The epsilon subunit of ATP synthase F1 from Pseudomonadota presents a mixed chemical problem. The site lies mostly on beta strands, where aliphatic side chains sit among hydroxyls and charges, so a binder has to cover greasy surface without leaving polar groups unpartnered. The binder here was a nanobody, and both chains are numbered sequentially rather than by an antibody scheme. All structures and binding outcomes came from computation, not measurement.

Target: MKFTLLTPAQQLAETEATYVTVAGEAGDFGVLPGHMPLVSTLRPGGTVSVTDKDGKTETFTVSAGVAEVSPTSVVILAETATRA

Starting nanobody: DVQLVESGGGSVQAGGSLRLSCAASGRTFRPILMAWFRQAPGKEREFVVAISGSGVVTSYADSVKGRFTISVDNAKDTVYLQMNSLKPEDTAVYYCAAVAYNREKGKYELYWGLGTQVTVSS

Here is the predicted structure of the unmutated complex.
């Protein structure tokens, strides 16, 4: 599945992911390929992690924003984000 | 090229209301997210609200919950922001944004409007 992390300043990440974790406002959740459509508010100060096809994991700290999940993609739109 | 055009900005006294509109111009595209951001003078651009392309799911910043309502017109590529109980702190340029897949580049991109000024006087 395609992972994309966007902020007003820049596109911070784009990769093919096998697993994504998202700090949603209602709690952390995991995303695998084929996940049902979902939109969640980000928990400011929470983390988003992405694991690629090689098993390498990157982690980002995000501020206010939203996650859009589909069976083939995860898109994060955040006010700010930093690579951990 | 996709262009987003905001309208409905203006001046209003505290406690008043404004409705902003954002329409895609020139071409039809299928955004997965539509959003409003705002920028006050000397500050960074702040998230206000987002709505899914289907119009079903919304996400509001805490500072505007209960006062602002986002909606979409499914027959038009138009997004509305109803702003009620406006405060001087809401004074900013309001930017419409959309996330859509760019087929030529093979990736999701963030598109911006030019902004519309909202001024709330006490």
């Amino acid at each position: 599945m395609k992972f994309t992390l966007l902020t007003p300043a820049q596109q911070l990440a784009e990769t093919e992911a096998t697993y994504v974790t998202v700090a949603g406002e209602a709690g952390d959740f995991g995303v695998l390929p084929g996940h049902m459509p979902l939109v969640s508010t980000l928990r400011p100060g929470g983390t988003v992690s992405v694991t690629d096809k090689d098993g390498k994991t990157e982690t980002f700290t995000v501020s206010a924003g939203v996650a859009e999940v589909s069976p083939t993609s995860v898109v994060i739109l955040a006010e700010t984000a930093t690579r951990a | 090229d996709v262009q987003l055009v905001e309208s409905g900005g203006g001046s209003v006294q505290a406690g008043g209301s404004l409705r902003l509109s954002c329409a895609a111009s020139g071409r039809t595209f299928r955004p997965i997210l539509m959003a409003w951001f705002r920028q006050a003078p000397g500050k960074e651009r702040e998230f206000v609200v987002a709505i899914s392309g289907s119009g079903v799911v919304t996400s509001y910043a805490d500072s505007v919950k209960g006062r602002f309502t986002i909606s979409v017109d499914n027959a038009k590529d138009t997004v509305y922001l109803q702003m009620n109980s406006l405060k001087p702190e809401d004074t900013a340029v309001y930017y419409c944004a959309a996330v859509a897949y760019n087929r030529e580049k093979g990736k999701y991109e963030l598109y911006w409007g030019l902004g519309t000024q909202v001024t709330v006087s006490s």

In the starting model, the binder's Ile32 and Leu33 in CDR1 lay against target Glu68, while Ser59 in CDR2 hydrogen-bonded to target Thr41. CDR3 reached target Lys2, Leu6 and Leu77, and framework aromatics covered target Pro8 and Gly65. Each round mutated the parent, the best design up to that point.

## Round 1

The predicted effect of Leu33Lys/Tyr108Ser on binding was strongly detrimental. Leu33 had rested against target Val66 and Glu68, and Tyr108 in CDR3 against target Ser73 and Val75. The variant could not be placed reliably. Losing hydrophobic cover at both positions may have outweighed any attraction between lysine and Glu68.

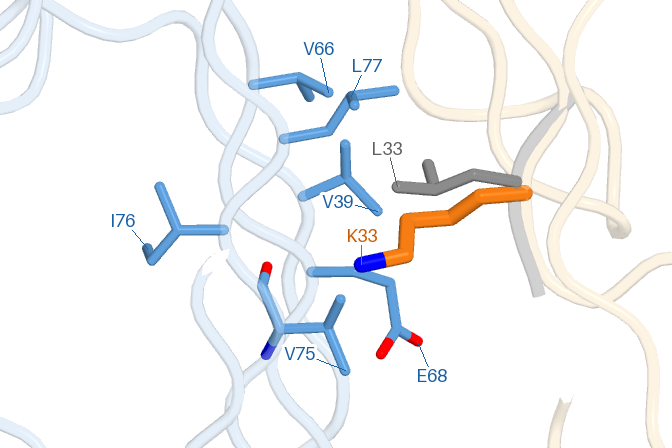
Leu33Lys laid onto the parent's pose near target Val66 and Glu68, with the old side chain gray, the new one orange and target residues blue. Each close-up shows one of several predicted models, with close polar atoms joined by dashes; the discussion ignores those that don't recur across predictions.

## Round 2

With Lys107Pro/Leu110Ile engineered into CDR3, the nanobody was predicted to be a much looser partner. Pro107 kept the contact with target Glu14 and added Lys2, and Ile110 still met target Leu77. Farther off, Ser59 lost its hydrogen bond to target Thr41, and two framework contacts disappeared. Proline and a beta-branched residue both restrict the backbone, which may have shifted the binder's seating.

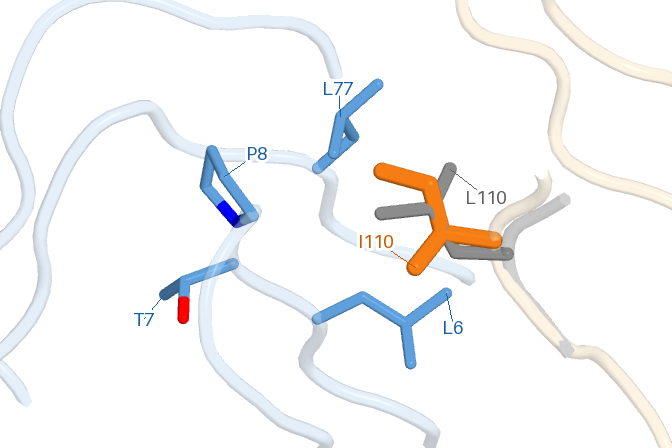
Leu110Ile beside target Leu6, Pro8 and Leu77.

## Round 3

Following Leu33Trp/Lys107Asn, the binder was expected to hold the target far less tightly. No dependable complex emerged. An indole may be too large for Leu33's place against target Val66 and Glu68, although the lysine that lay along target Glu14 was removed too.

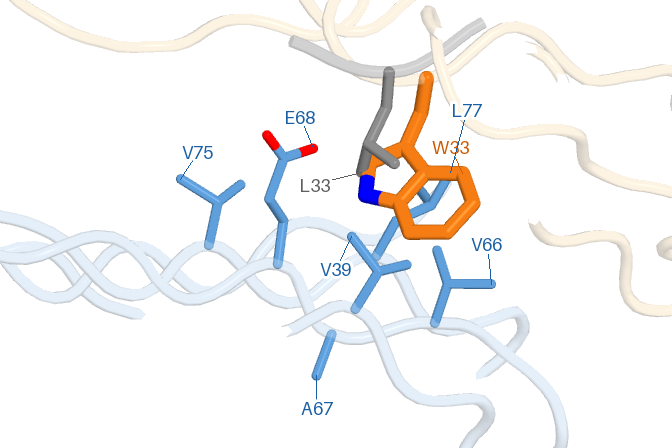
Leu33Trp near target Val39, Val66 and Glu68.

## Round 4

With Tyr108Leu/Leu110Pro, predicted affinity worsened. Leu108 retained target Val75 and exchanged Ser73 for Thr4, while Pro110 met target Leu6 instead of Leu77. The framework gained some packing, but Phe47 lost its backbone hydrogen bond to target Glu79, a polar link that nonpolar contact may not have repaid.

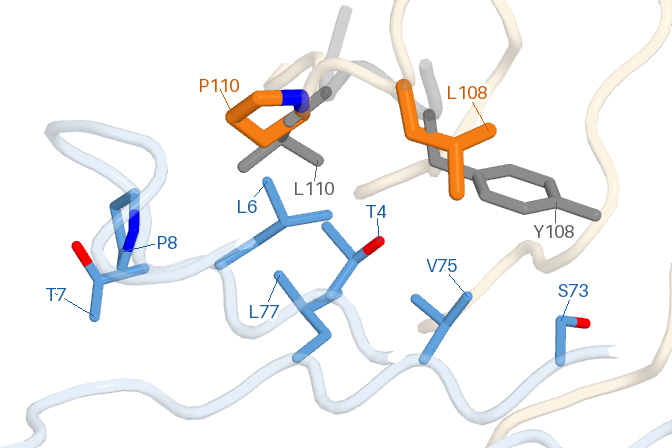
Tyr108Leu/Leu110Pro with target Thr4, Leu6, Val75 and Leu77.

## Round 5

Leu33Trp/Tyr108Leu had a detrimental effect on modelled binding. The nanobody adopted a different pose, with Trp33 against target Leu6, Thr7, Pro8 and Leu77 and hydrogen-bonded to the backbone of Ala78. Leu108 moved to target Ala64. The indole's relocation again suggested a poor fit in the original seat.

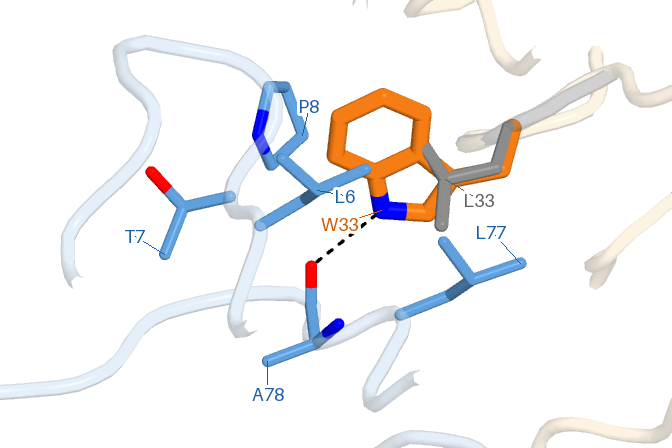
Leu33Trp, with the parent laid onto the new pose, near target Leu6, Pro8, Leu77 and Ala78.

## Round 6

Ile32Arg/Leu33Ala/Val99Thr/Tyr108Trp made the binder a far looser predicted partner, with no trustworthy pose. Three aliphatic residues that had covered target Val75, Val66 and Leu6 became charged, smaller or polar, while position 108 grew. Lost hydrophobic packing was a plausible cause, but no single mutation could be blamed.

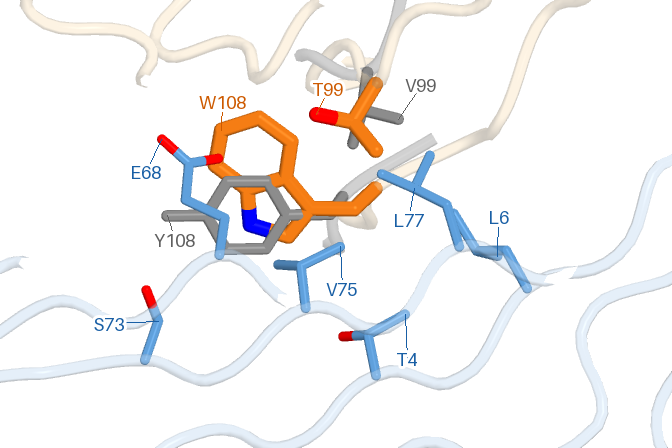
Tyr108Trp and Val99Thr near target Leu6, Val75 and Leu77.

## Round 7

Following Phe29Glu/Val56Ser/Thr58Met/Leu110Ser, the nanobody was predicted to bind more tightly. Positions 29 in CDR1 and 56 in CDR2 made no persistent target contact before or after, and Met58 only grazed target Val39. Ser110 gave up target Leu77, touched Leu6 and hydrogen-bonded to the backbone of Thr7. Framework Arg45 gained a salt bridge to target Glu79, although CDR1 and Phe37 lost some packing.

A small hydroxyl can satisfy an exposed backbone group as leucine cannot, so the new polar links offered a reasonable, unisolated explanation. All four mutations entered the parent.

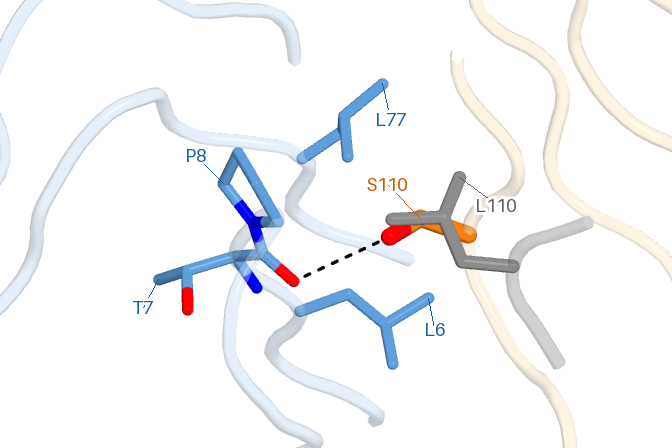
Leu110Ser beside target Leu6, Thr7 and Leu77.

## Round 8

For Leu33Trp/Tyr108Asp, computed affinity fell sharply, and the binding pose was uncertain. In the new parent, Leu33 sat against target Glu68 and Leu77, whereas Tyr108 only brushed the target. Trp33 had now fared badly alongside three different mutations, making its bulk the likelier problem.

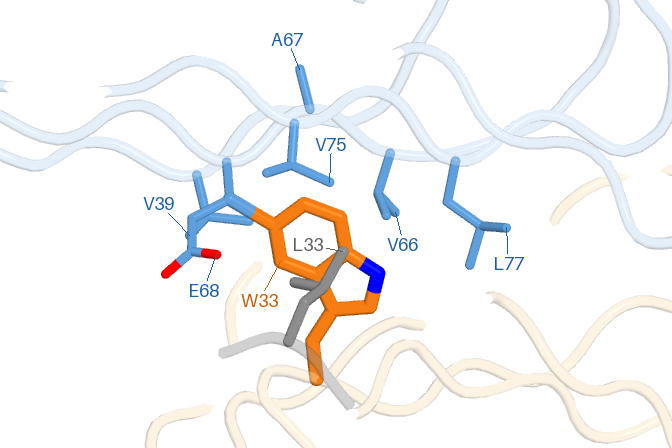
Leu33Trp among target Val66, Glu68 and Leu77.

## Round 9

The predicted effect of Lys107Ser/Tyr108Asp was favorable. Asp108 replaced tyrosine's glancing contacts with a salt bridge to target Lys2 and a backbone hydrogen bond to target Gln11. Ser107 made lighter contact with Gln11 than lysine had, and Ser110 slipped off target Leu6.

Putting a carboxylate near the target's lysine while removing a neighboring positive charge probably improved the local electrostatics. The result also pointed to Trp33 as the liability in round 8. Both mutations were carried forward.

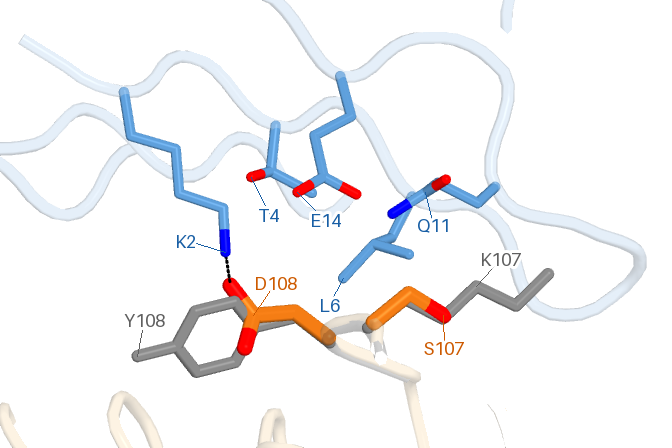
Tyr108Asp/Lys107Ser with target Lys2, Gln11 and Glu14.

## Round 10

With Ser52Met/Ser59Leu in CDR2, the target was predicted to find the binder a much looser partner. Met52 pressed more fully against target Val39 and Glu68. Ser59, however, had hydrogen-bonded to both the backbone and side chain of target Thr41, and leucine kept only the packing. Losing those bonds, and Ala50's contact with target Val66, probably outweighed the added surface.

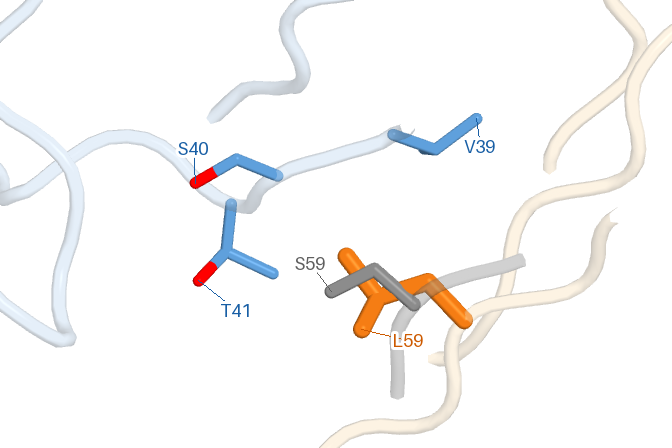
Ser59Leu against target Val39, Ser40 and Thr41.

## Round 11

After Val57Met/Ser59Gln, the binder was expected to bind less tightly. Val57 in CDR2 had spanned target Pro37, Leu38 and Val39, but methionine met only Leu38. Gln59 formed neither bond to target Thr41, suggesting that polarity was insufficient without serine's short reach.

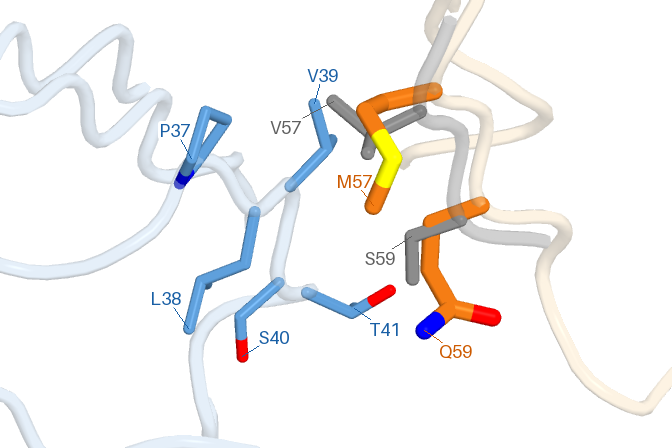
Ser59Gln/Val57Met along target Pro37 to Thr41.

## Round 12

Predicted affinity dropped steeply with Ala50Leu/Val57Leu. Leu57 preserved valine's contacts, and Leu50, also in CDR2, added target Val39 to Val66. Yet Phe47 left target Gly65, Ser59 left target Ser40, and Leu33 shifted from target Leu77 to Val66. Extra bulk at position 50 may have wedged the surfaces apart.

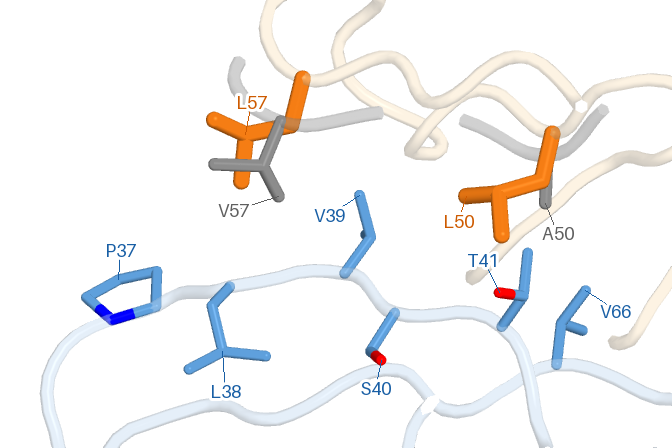
Val57Leu/Ala50Leu near target Leu38, Val39 and Val66.

## Round 13

Ile32Leu/Ser52Glu was detrimental to predicted binding. Leu32 only skimmed target Val75, which isoleucine had covered. Glu52 made more contact than serine but brought its carboxylate close to target Glu68. Charge repulsion and looser packing could both have contributed.

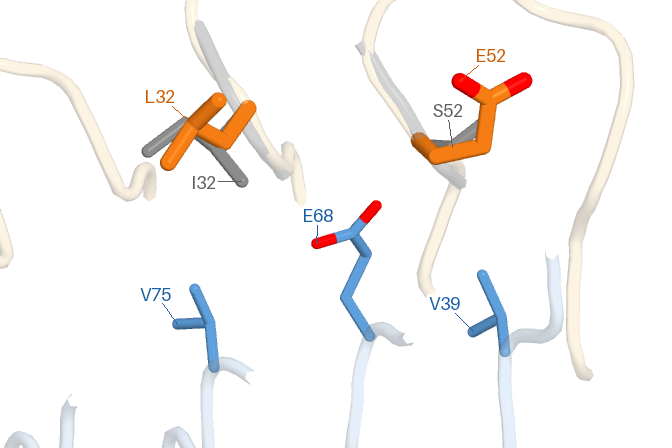
Ser52Glu/Ile32Leu with target Val39, Glu68 and Val75.

## Round 14

Leu33His/Ala50Leu turned the nanobody into a far looser predicted partner that could not be docked convincingly. A polar ring replaced the leucine lying against target Glu68 and Leu77, and the methyl facing target Val66 was again enlarged. Either change could have spoiled the fit.

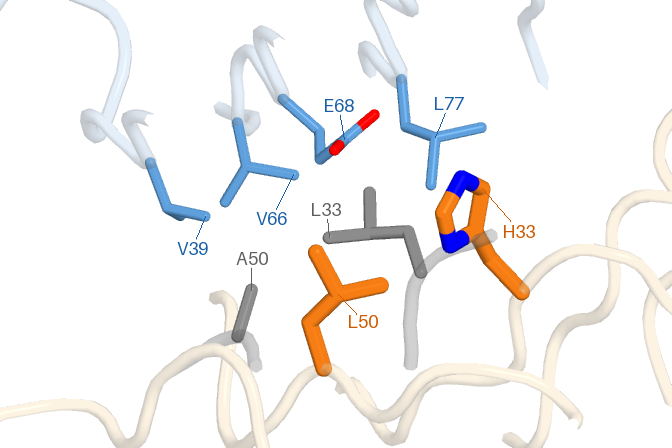
Leu33His/Ala50Leu near target Val66, Glu68 and Leu77.

## Round 15

Following Asp108Trp/Glu109Met, modelled binding was less tight. Trp108 lost the salt bridge to target Lys2 and the backbone bond to target Gln11, leaving only light contacts. Its CDR3 neighbor Met109 brushed target Leu6 as glutamate had. This edge of the site appeared to prefer charge pairing to hydrophobic area.

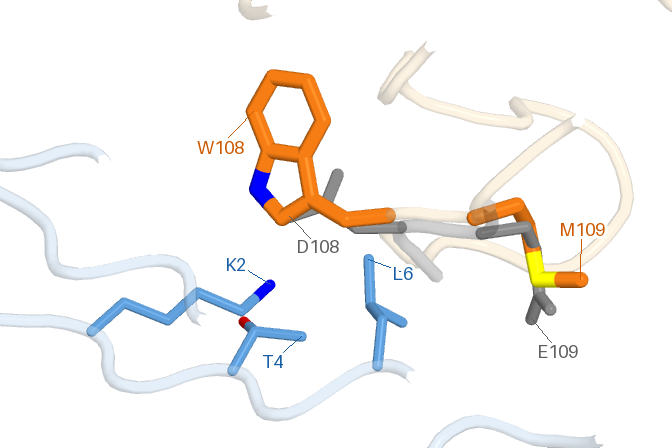
Asp108Trp/Glu109Met near target Lys2, Thr4 and Leu6.

## Round 16

With Ser59Trp/Ser107Thr, expected affinity worsened greatly. The pose changed, carrying Trp59 away from target Thr41 to the patch around Pro8 and Leu77, where it bonded to the Ala78 backbone. Thr107 had no lasting target contact. As in round 5, an indole reached this patch only in another, less favored orientation.

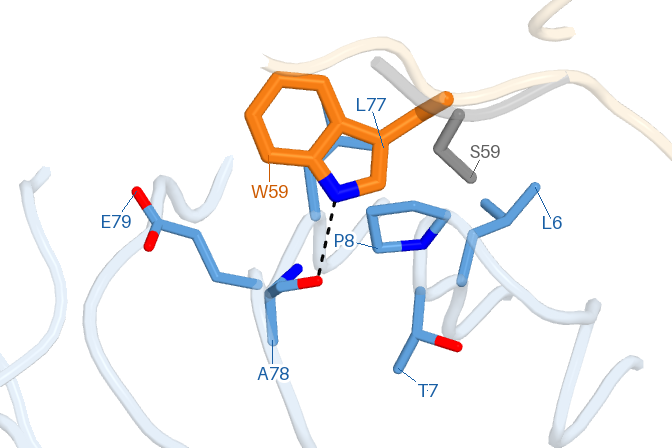
Ser59Trp, with the parent laid onto the new pose, near target Pro8, Leu77 and Ala78.

## Round 17

The computed effect of Ile32Trp/Ala50Trp was severely detrimental, and no credible pose was found. The parent's compact side chains had fitted against target Val75 and Val66, respectively. Two indoles probably demanded more room than this sheet surface offered.

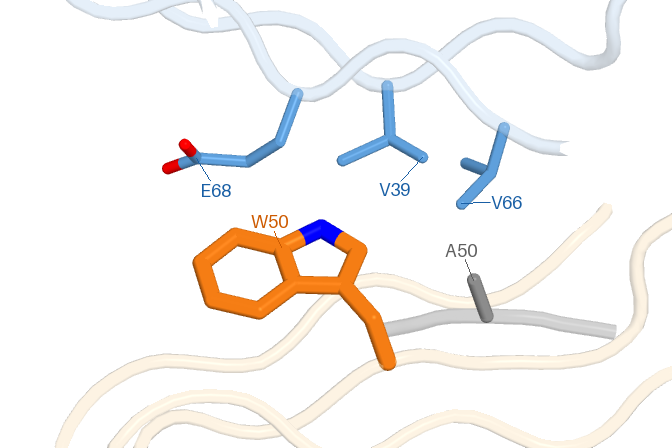
Ala50Trp near target Val39, Val66 and Glu68.

## Round 18

Carrying Ser59Val/Asp108Ser, the nanobody was a looser partner in the prediction. Val59 touched target Val39 and Thr41 but had no hydroxyl for hydrogen bonding. Ser108 lost the links to target Lys2 and Gln11. Both polar anchors went together, so their separate costs remained unknown.

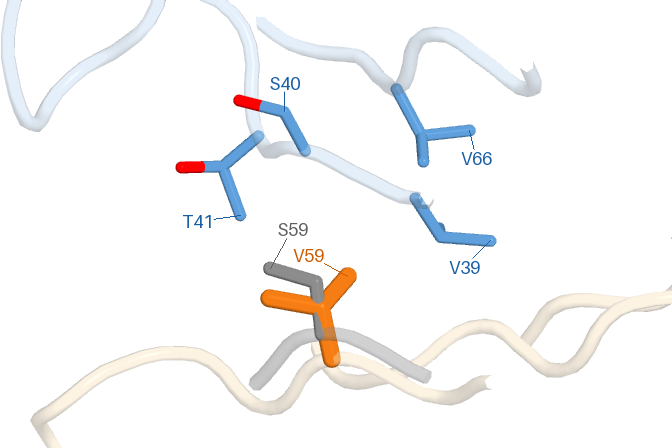
Ser59Val beside target Val39, Ser40 and Thr41.

## Round 19

Following Thr28Asn/Val57Asn, the binder was predicted to bind more tightly. Position 28 in CDR1 made no sustained target contact with either residue. Asn57 kept target Leu38 and Val39 but released Pro37. Ser110 regained target Leu6, though it had also done so in several losing variants. The contacts did not explain the gain. Both mutations were kept.

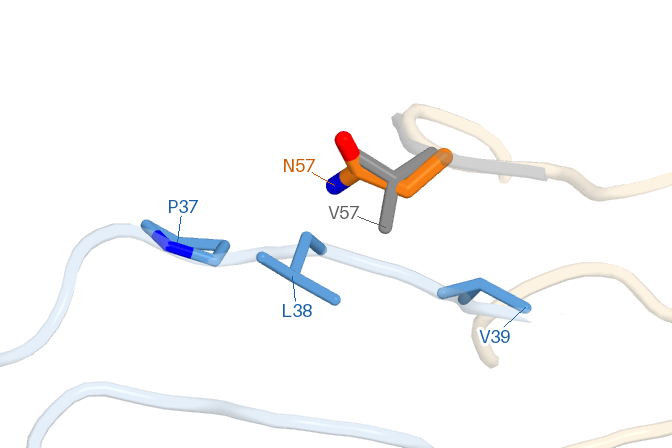
Val57Asn beside target Pro37, Leu38 and Val39.

## The resulting design

The best design came from round 19 and carried Thr28Asn/Phe29Glu/Val56Ser/Val57Asn/Thr58Met/Lys107Ser/Tyr108Asp/Leu110Ser. Its predicted binding was far better than that of the starting nanobody, and its interface was modelled with confidence.

Final nanobody: DVQLVESGGGSVQAGGSLRLSCAASGRNERPILMAWFRQAPGKEREFVVAISGSGSNMSYADSVKGRFTISVDNAKDTVYLQMNSLKPEDTAVYYCAAVAYNREKGSDESYWGLGTQVTVSS

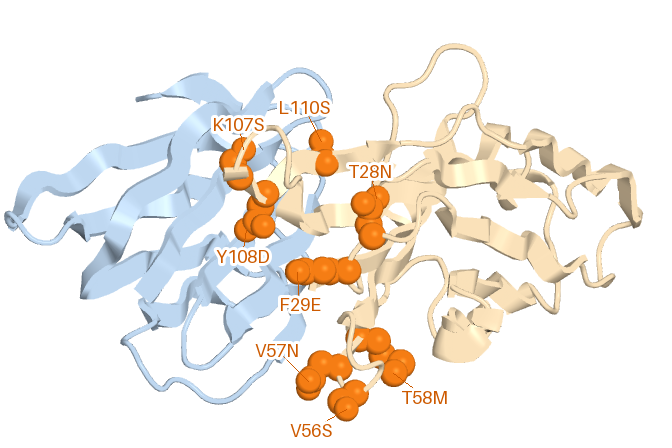
The final complex, with the target pale blue, the binder pale orange and side chains that differ from the start as orange spheres.

## What the target wants

The predictions favored compact nonpolar residues over the target's strands: the binder's Ile32 against target Val75 and Glu68, Leu33 against Val39 and Glu68, Ala50 against Val66, and Val99 against Leu6, Val75 and Leu77. Framework Phe37, Phe47 and Trp112, never mutated, completed the cover over target Gly65, Val66, Pro8 and Leu77.

Around that core, they favored well-matched polar groups: the binder's Ser59 bonded to target Thr41, Ser110 to the target's Thr7 backbone, Asp108 paired with target Lys2, and Arg45 with target Glu79. Binder position 57 accepted asparagine. The binder's Asp62 remained near the like charge of target Glu25, an untested opening.

The predictions argued against added bulk at binder positions 32, 33 and 50, replacing Ser59 or Asp108, proline at 107 or 110, and an acid at 52 facing target Glu68. Every round changed several residues, so these preferences are inferences, firmest at positions 33, 59 and 108, where several variants agreed.